User: The target is the phosphocarrier protein HPr from Clostridia, possibly just one domain of it, and the binder is a nanobody. Both are numbered sequentially along the chains shown.
Target: MIYKELVITNDDGLKAKAAASFVQVANQFDSQILIEFSNKKINAKSIMGLLSLGVKKGESIYVFANGSDEKDSVEALAELVENGFGE
Starting nanobody: EVQLVESGGGLVQPGGSLRLSCTASGMNGPVIAMGWYRQAPGNQRELAATIITISVKKYADSVKGRFTISRDKNTVYLQMNSLKPEDTAVYYCHLFVLISSLSTKDYWGQGTQVTVSS

In silico complex, binder last:
């Protein structure tokens, strides 16, 4: 099990296509992936869960991964966030 | 309209090398993953390799160490080294695209025959 802090830097935060991209990248992996924000933990593979967090530009989320591909999953999500969700 | 232009493939002897490429165009959203699936006669289509981010790639156990996937923008490459007869299959370019906040779509190339035979 590993976790990492990711800072959301895109203007729209973790909404709409950014949130959807995050969810779909997470779904490429077998590991259980959870996101913590504001004392909420949600399934990173759930679009409804992710949108409910209301994460804005400049805020941090904590990603927890547990499984055979946990390192790859966190690395992929970190790269996605660092690249501004392709924006 | 999404288009996948595949190239590469052919007939090689065991131990040989081939390089496949696939260029994608016409997507309406982010490309989440690109890669190659393969299907031998009588078998199910199976993952050979997929690239999710520049640093994060997945390979079937049967090809690890011999195949290398890479991506340059919307073109994906599969370098196949040390080819074996069991690698004989049709290789399909695969594209996984986010087309809206609520939907995704898989796109498949027409397939490229790879034959490894003495």
């Amino acid at each position: 099990m590993i976790y990492k802090e990711l800072v959301i830097t895109n203007d729209d935060g973790l909404k709409a296509k950014a949130a959807a991209s995050f969810v779909q990248v997470a779904n490429q992996f077998d590991s259980q992936i959870l996101i913590e924000f504001s004392n909420k933990k949600i399934n990173a593979k759930s679009i409804m869960g992710l949108l409910s967090l209301g994460v804005k530009k400049g805020e941090s989320i904590y990603v927890f991964a547990n499984g055979s591909d946990e390192k790859d999953s966190v690395e992929a999500l970190a790269e996605l966030v660092e690249n501004g969700f392709g924006e | 309209e999404v288009q996948l232009v595949e190239s590469g493939g052919g007939l090689v002897q065991p131990g040989g090398s081939l390089r496949l490429s696939c260029t994608a165009s016409g997507m309406n959203g982010p490309v989440i993953a690109m890669g190659w699936y393969r299907q031998a006669p009588g078998n199910q289509r199976e993952l050979a390799a997929t690239i999710i981010t520049i640093s994060v790639k997945k390979y079937a156990d049967s090809v690890k160490g011999r195949f290398t996937i890479s991506r340059d923008k919307n073109t994906v490459y599969l370098q196949m080294n040390s080819l074996k007869p069991e690698d004989t299959a049709v290789y399909y370019c695969h594209l996984f695209v986010l087309i809206s906040s609520l939907s995704t779509k898989d796109y498949w190339g027409q397939g490229t025959q790879v034959t490894v035979s003495s």
Every structure and every verdict on binding here comes from a structure prediction model; no assay has measured any of it.

First edit: F96Y, in CDR3. Phe96 packs on the target's Gln24 and Gln28. Is this something I'd regret ordering, binding-wise?

Model: Probably; predicted binding gets worse. Tyr96 still packs on Gln28 and gains a hydrogen bond to Gln24, but loses its packing there. Perhaps the added polar group costs more than that bond returns.

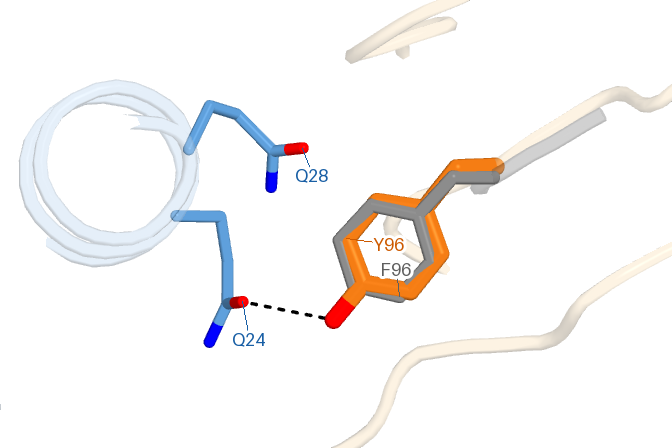
Close-up of F96Y, with the old side chain in gray, the new one in orange and the target's Gln24 and Gln28 in blue. Here and below, any dashes link polar atoms that lie close in one sampled model; the text counts only contacts that most of the models share.

User: Now V56T in CDR2. Val56 packs on the target's Phe29, Asp72, Glu75 and Ala76. True or false: this would boost the binder's predicted affinity for the target.

Model: False; predicted affinity drops sharply. The model no longer settles on a placement, so there are no new contacts to read. Thr is close to Val in size but more polar, which may suit the contact with Phe29 and Ala76 less well.

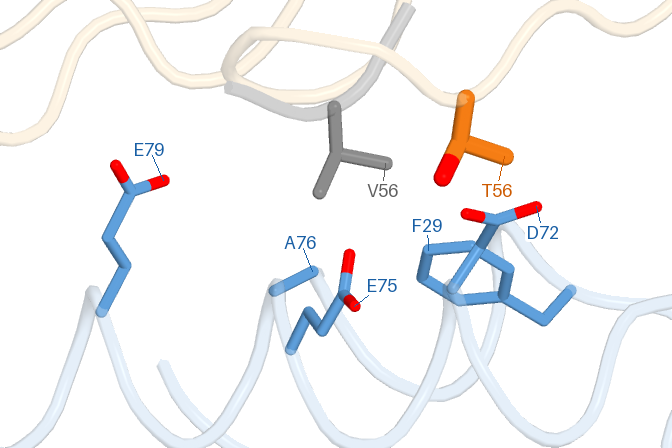
Close-up of V56T beside the target's Phe29, Asp72, Glu75, Ala76 and Glu79.

User: Next, a triple mutant: I54R/K58I/I99W. In CDR2, Ile54 only grazes the target's Glu79, while Lys58 packs on Phe29 and its side chain hydrogen-bonds to the backbone of Gln28. In CDR3, Ile99 just brushes Lys17. Does the set weaken predicted binding?

Model: Yes, by a wide margin, and the complex has no dependable pose. One plausible cost is Lys58's hydrogen bond, which an Ile side chain cannot make. The three edits came together, though, so the blame can't be divided.

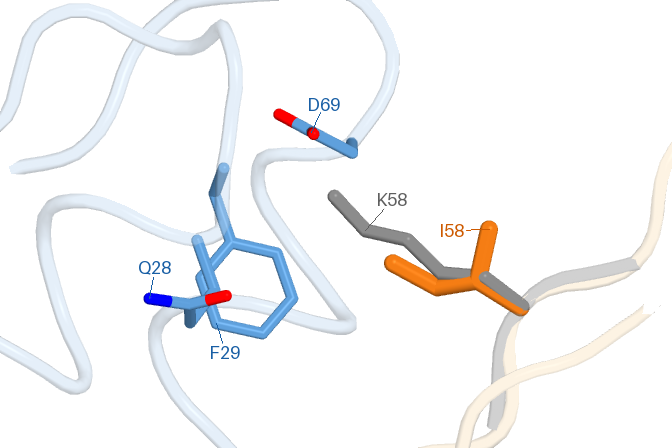
Close-up of K58I, laid onto the earlier design's pose, near the target's Gln28, Phe29 and Asp69.

User: Another triple: I52Y/S55K/F96N. Ile52 in CDR2 packs on the target's Gln28 and Phe29. Ser55, also in CDR2, hydrogen-bonds to Glu79 through both backbone and side chain. Phe96 packs on Gln24 and Gln28. Would I regret ordering it, binding-wise?

Model: Very likely; binding is predicted to be far worse, with no reliable placement. F96N swaps a large aromatic ring for a small polar group, which may cost packing on the two Gln residues. How much each edit contributes is unknown.

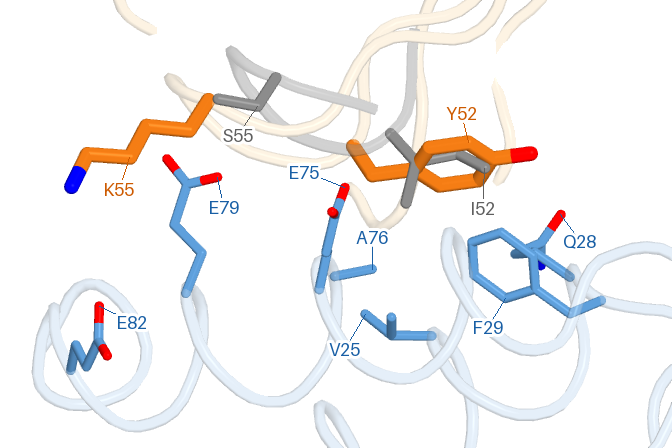
Close-up of I52Y and S55K with the target's Val25, Gln28, Phe29, Glu75, Ala76, Glu79 and Glu82.

User: P30L/I54E/T104S. Pro30 in CDR1 lightly touches the target's Ser21, Ile54 grazes Glu79, and Thr104 in CDR3 packs on Gln24. True or false: together they boost predicted affinity.

Model: False; the model expects affinity to go down, and by a lot. It offers no trustworthy contacts for the mutant. I54E would put a negative charge near the target's Glu79, so repulsion may contribute, but the other two edits can't be cleared or blamed.

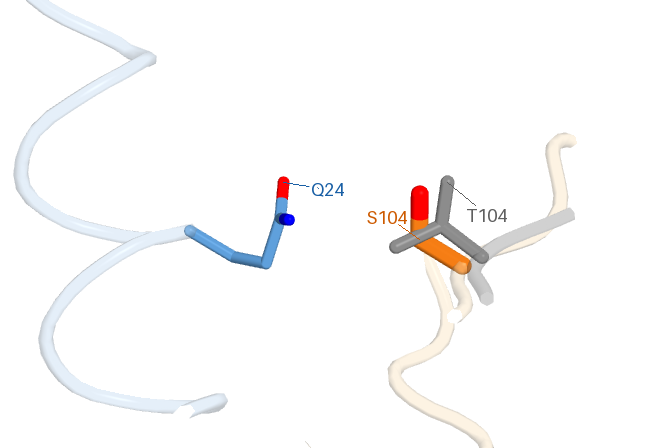
Close-up of T104S, laid onto the earlier design's pose, with the target's Gln24.

User: Back to position 56, this time V56L. The running best still has Val56 against Phe29, Asp72, Glu75 and Ala76. Does a larger aliphatic residue weaken binding?

Model: It does, severely, according to the prediction, and the pose is lost. Leu keeps the greasy character, so polarity can't be the reason here. Its extra bulk may not fit where Val does.

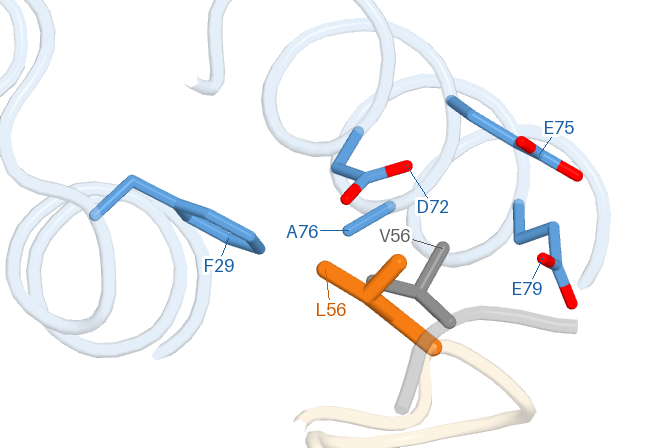
Close-up of V56L, laid onto the earlier design's pose, near the target's Phe29, Asp72, Glu75, Ala76 and Glu79.

User: L98W in CDR3. Leu98 packs on the target's Ala20 and Ser21. Is this one to regret, binding-wise?

Model: Yes, most likely; predicted binding is far worse, and the mutant isn't placed with any certainty. Trp is much bulkier than Leu, and may be too large to sit against these two small helix residues.

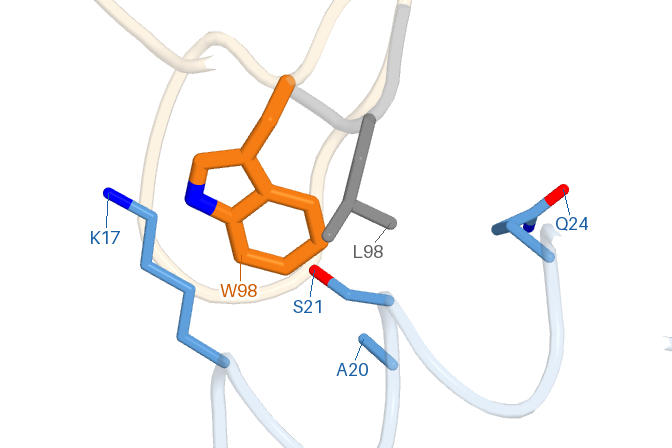
Close-up of L98W with the target's Lys17, Ala20, Ser21 and Gln24.

User: I52E in CDR2. Ile52 packs on the target's Gln28 and Phe29. True or false: the edit raises predicted affinity.

Model: False; affinity is predicted to fall steeply, again without a usable pose. The likely problem is a charged side chain replacing a greasy one beside the aromatic Phe29.

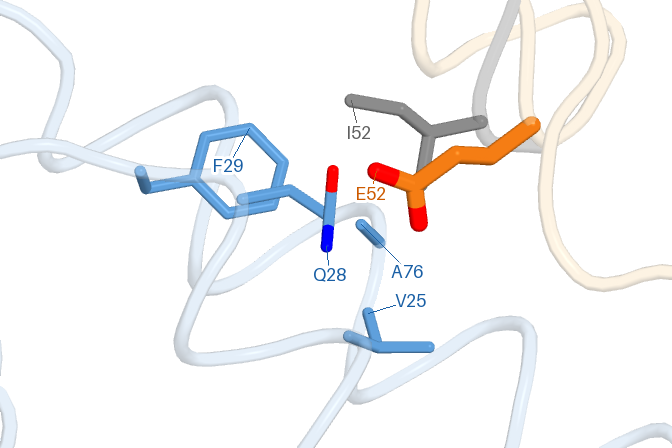
Close-up of I52E, laid onto the earlier design's pose, near the target's Val25, Gln28, Phe29 and Ala76.

User: I54L in CDR2. Ile54 barely reaches the target's Glu79. Does this edit weaken binding?

Model: No, it's predicted to strengthen it, so I54L is carried forward. Leu54 now packs on Glu79 and Asn83, and its backbone hydrogen-bonds to Glu79. Ser101 also gains packing on Lys17. The same atoms in a different branching pattern seem to reach the helix better.

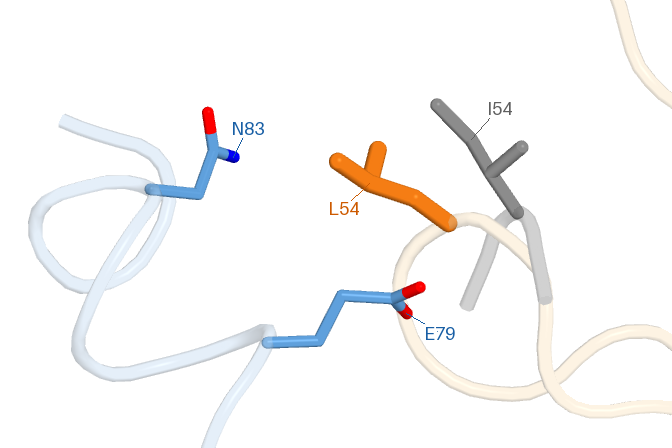
Close-up of I54L with the target's Glu79 and Asn83.

User: Starting from that new running best, L54K. Leu54 has the packing and backbone hydrogen bond you just described. Given the target's Glu79 nearby, would I regret a Lys, binding-wise?

Model: Probably; binding is predicted to get worse. Despite the opposite charges, Lys54 hardly meets Glu79, and both the backbone hydrogen bond and the packing on Asn83 disappear. Thr53 gains packing on Glu79, but contacts from Thr53, Leu98 and Ser101 to other target residues are lost. The charge apparently doesn't repay the lost Leu contacts.

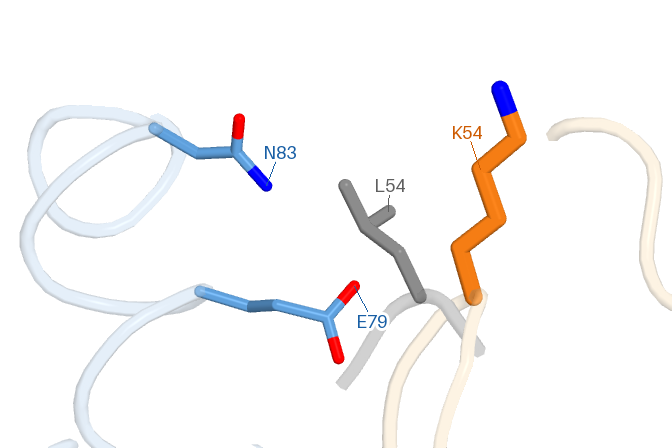
Close-up of L54K with the target's Glu79 and Asn83.

User: S101A in CDR3. Ser101 packs on the target's Ala16 and Lys17. True or false: Ala would boost predicted affinity.

Model: False; predicted affinity stays about level, and the running best keeps Ser101. Ala101 still packs on Ala16 but not on Lys17. The Ser hydroxyl makes no hydrogen bond to the target in the model, which may be why losing it matters little.

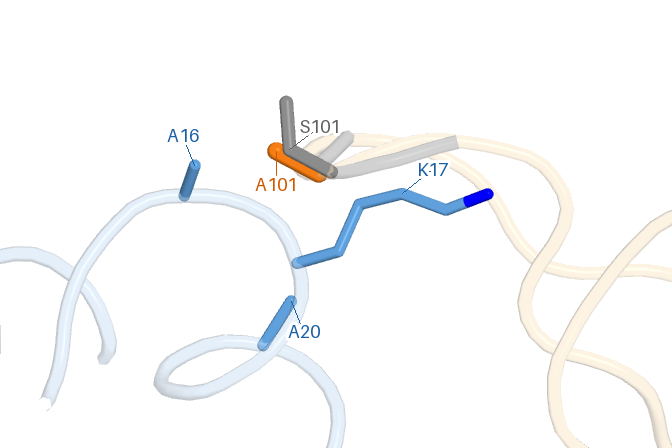
Close-up of S101A with the target's Ala16, Lys17 and Ala20.

User: G29D/I32G/S101N. Gly29 in CDR1 has no steady target contact. Ile32, also in CDR1, packs on the target's Ser21, Gln24, Val25 and Gln28. Ser101 packs on Ala16 and Lys17. Does this mutant bind more weakly?

Model: Yes, much more weakly by prediction, with no pose to rely on. I32G removes a whole side chain from the middle of four contacts, which is a reasonable suspect. The other two edits may matter as well.

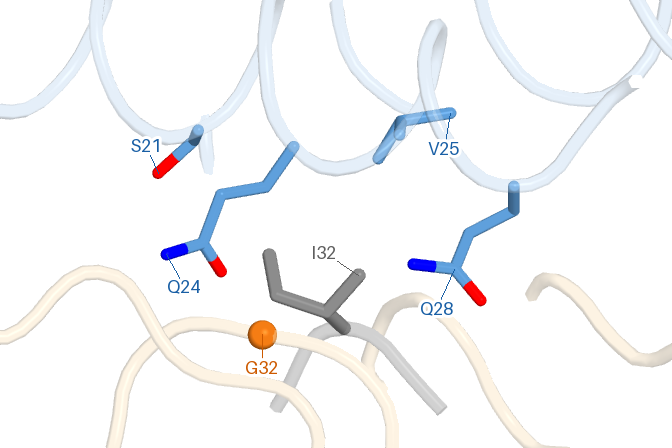
Close-up of I32G with the target's Ser21, Gln24, Val25 and Gln28.

User: P30L/S101A/L102T. Pro30 brushes the target's Ser21, Phe85, Gly86 and Glu87; Ser101 packs on Ala16 and Lys17; Leu102 in CDR3 has no steady contact. Something I'd regret ordering, binding-wise?

Model: Not by this prediction: binding improves, and all three edits join the running best. The contacts don't really explain it. Leu30 still touches only lightly, now reaching Leu80 but not Glu87; Ala101 keeps Ala16 alone; Thr102 touches nothing steadily; and Phe96 gains packing on Gln24. S101A by itself was about neutral, but the gain can't be assigned among the edits.

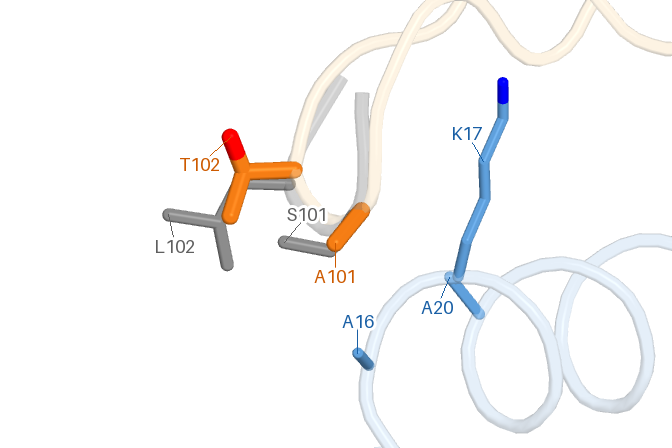
Close-up of S101A and L102T with the target's Ala16, Lys17 and Ala20.

User: L30Y/K58S/S100P, on the updated running best. Leu30 makes those light touches, Lys58's side chain hydrogen-bonds to the backbone of the target's Gln28, and Ser100 in CDR3 grazes Lys17. True or false: predicted affinity goes up.

Model: False; it goes down, by a large predicted margin. Tyr30 does pack on Leu80 and Gly86, and Thr102 on Ala20. But Ser58 and Pro100 have no steady contact, and Ile32, Phe96 and Leu98 each lose some packing. Ser is probably too short to replace the Lys hydrogen bond, though the edits aren't separated.

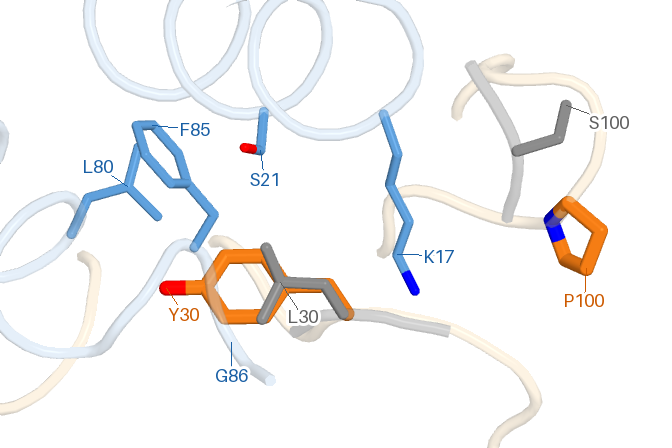
Close-up of L30Y and S100P with the target's Lys17, Ser21, Leu80, Phe85 and Gly86.

User: L30V/I32F/S55F. Leu30 touches lightly, Ile32 packs on the target's Ser21, Gln24, Val25 and Gln28, and Ser55 holds Glu79 with backbone and side-chain hydrogen bonds. Does the trio weaken binding?

Model: Yes, drastically, in the model's estimate, and no firm contacts remain to describe. A Phe side chain can't form the hydrogen bond that Ser55's does, which may be part of it. The shares of the three edits stay unknown.

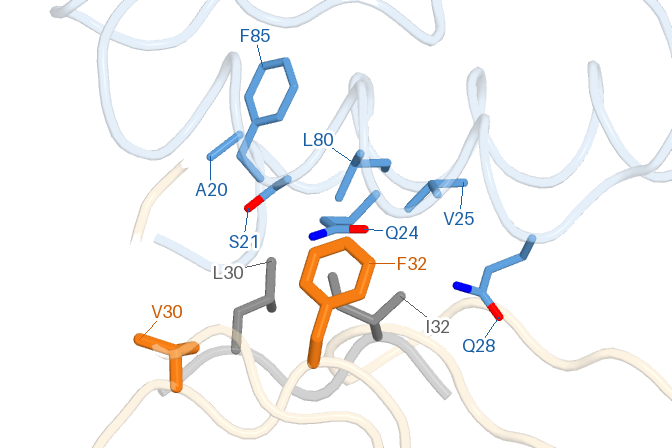
Close-up of L30V and I32F with the target's Ala20, Ser21, Gln24, Val25, Gln28, Leu80 and Phe85.

User: I32T/V56I/K58Q. Ile32 and Val56 have the packing already described, and Lys58 its hydrogen bond to Gln28's backbone. Would I regret this one, binding-wise?

Model: Very probably; predicted binding is far worse and the pose is unsettled. I32T trades a greasy side chain for a smaller, more polar one, a likely loss of packing. V56I and K58Q could be equally responsible.

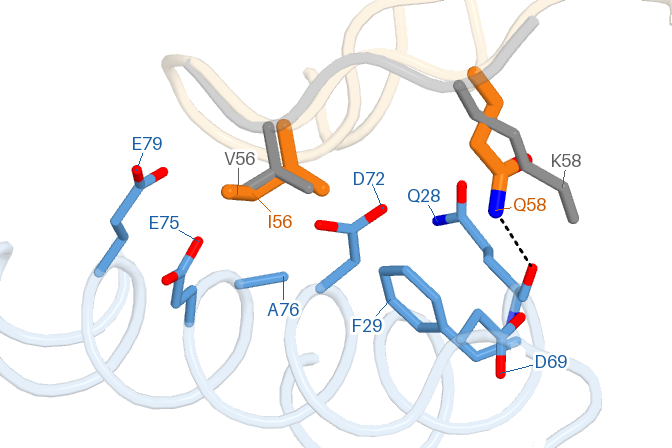
Close-up of V56I and K58Q with the target's Gln28, Phe29, Asp69, Asp72, Glu75, Ala76 and Glu79.

User: L54E/I99L/A101S. Leu54 packs on the target's Asn83 and hydrogen-bonds to Glu79 through its backbone, Ile99 grazes Lys17, and Ala101 packs on Ala16. True or false: this boosts predicted affinity.

Model: False; a large drop is predicted, with no clear pose. L54E brings a negative charge towards the target's Glu79, so repulsion is a fair guess. Ser and Ala were near equals at 101 earlier, but this mutant doesn't isolate any edit.

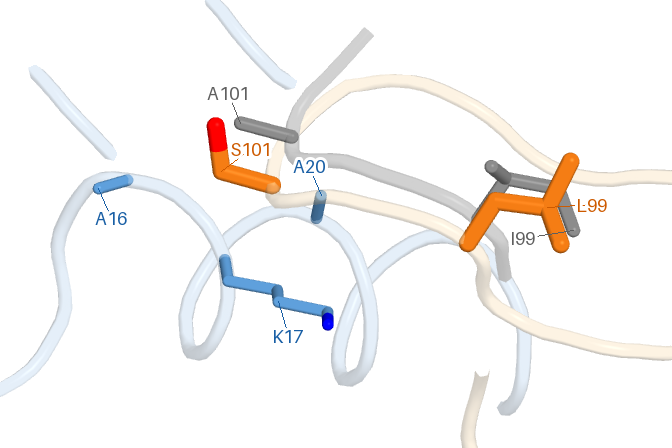
Close-up of I99L and A101S, laid onto the earlier design's pose, with the target's Ala16, Lys17 and Ala20.

User: V56R alone. Val56 packs on Phe29, Asp72, Glu75 and Ala76, and there are acidic target residues around it. Does Arg weaken binding?

Model: Yes, heavily, by prediction, even though the charges do pair up: Arg56 forms salt bridges with Glu75 and Glu79 and packs on Glu75 and Ala76. It loses Phe29 and Asp72, while Ile32 loses Ser21 and Leu54 loses Asn83. The new salt bridges seem not to make up for the lost packing.

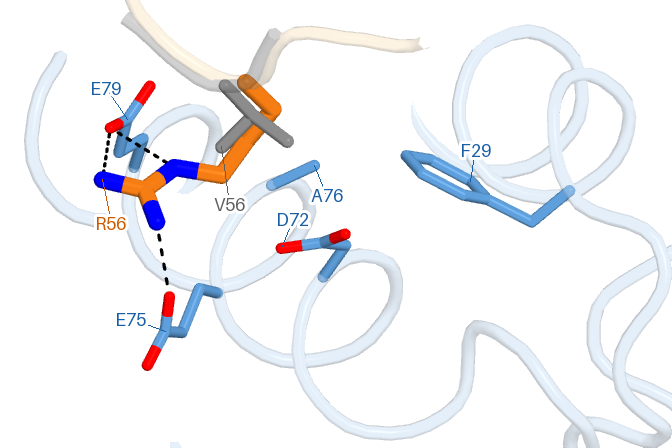
Close-up of V56R with the target's Phe29, Asp72, Glu75, Ala76 and Glu79.

User: And V56G, which removes the side chain that packs on those same four residues. One to regret, binding-wise?

Model: Yes, in all likelihood; predicted binding is far worse. Gly56 only skims the target. Elsewhere Ile52 packs on Val25, and Thr53 and Lys57 gain hydrogen bonds to Ala76 and Asp72, but Leu54 loses Asn83. Those gains apparently don't replace Val's packing.

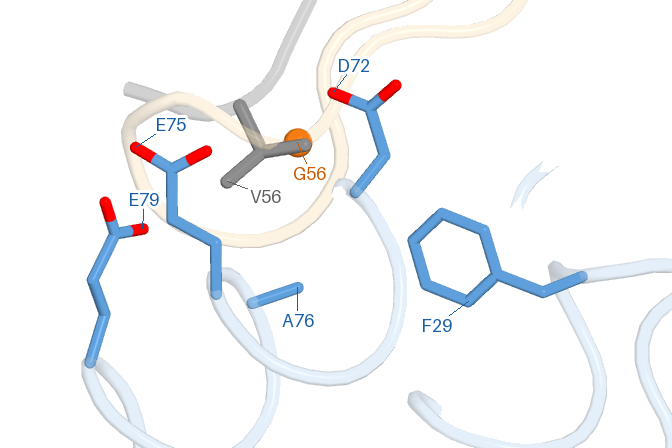
Close-up of V56G with the target's Phe29, Asp72, Glu75, Ala76 and Glu79.

User: So which design finishes on top?

Model: The one carrying P30L, I54L, S101A and L102T. It is predicted to bind far better than the starting nanobody, and its modelled interface is confident.
Final nanobody: EVQLVESGGGLVQPGGSLRLSCTASGMNGLVIAMGWYRQAPGNQRELAATIITLSVKKYADSVKGRFTISRDKNTVYLQMNSLKPEDTAVYYCHLFVLISATSTKDYWGQGTQVTVSS

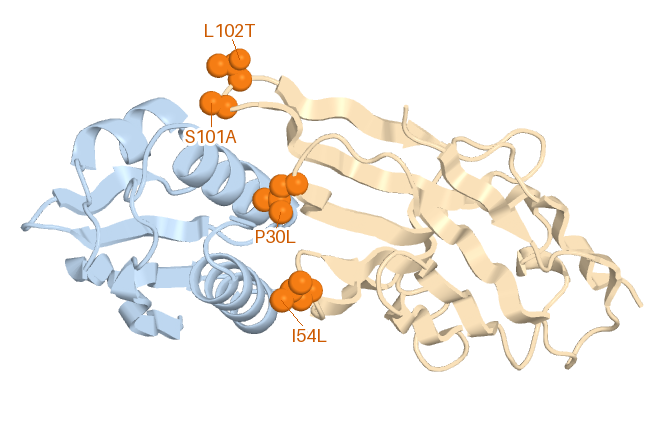
The whole final complex, with the target in pale blue, the binder in pale orange and the side chains that differ from the start as orange spheres.

User: What does this target want from a binder?

Model: The predictions favor a snug, mostly greasy surface laid against the target's helices, with a few well-placed hydrogen bonds.

Val56 is the clearest case. Thr, Leu, Arg and Gly each fail badly there on their own, so keep a compact aliphatic side chain and don't chase the nearby acids with a positive charge. At 52, keep Ile against Gln28 and Phe29, and avoid Glu. At 54, Leu is favored over Ile and over Lys; Glu and Arg appear only in failed combinations.

In CDR3, Phe96 does better than Tyr against Gln24 and Gln28, and Leu98 should not grow to Trp beside Ala20 and Ser21. Position 101 is forgiving: Ser and Ala come out about equal.

Other advice is more tentative, because the edits came in groups. Keeping Ile32 for its packing, Ser55 for its hydrogen bonds to Glu79 and Lys58 for its bond to Gln28's backbone looks sensible, since every mutant that changed them did much worse. P30L and L102T belong to a set that helped, but their separate effects are unknown.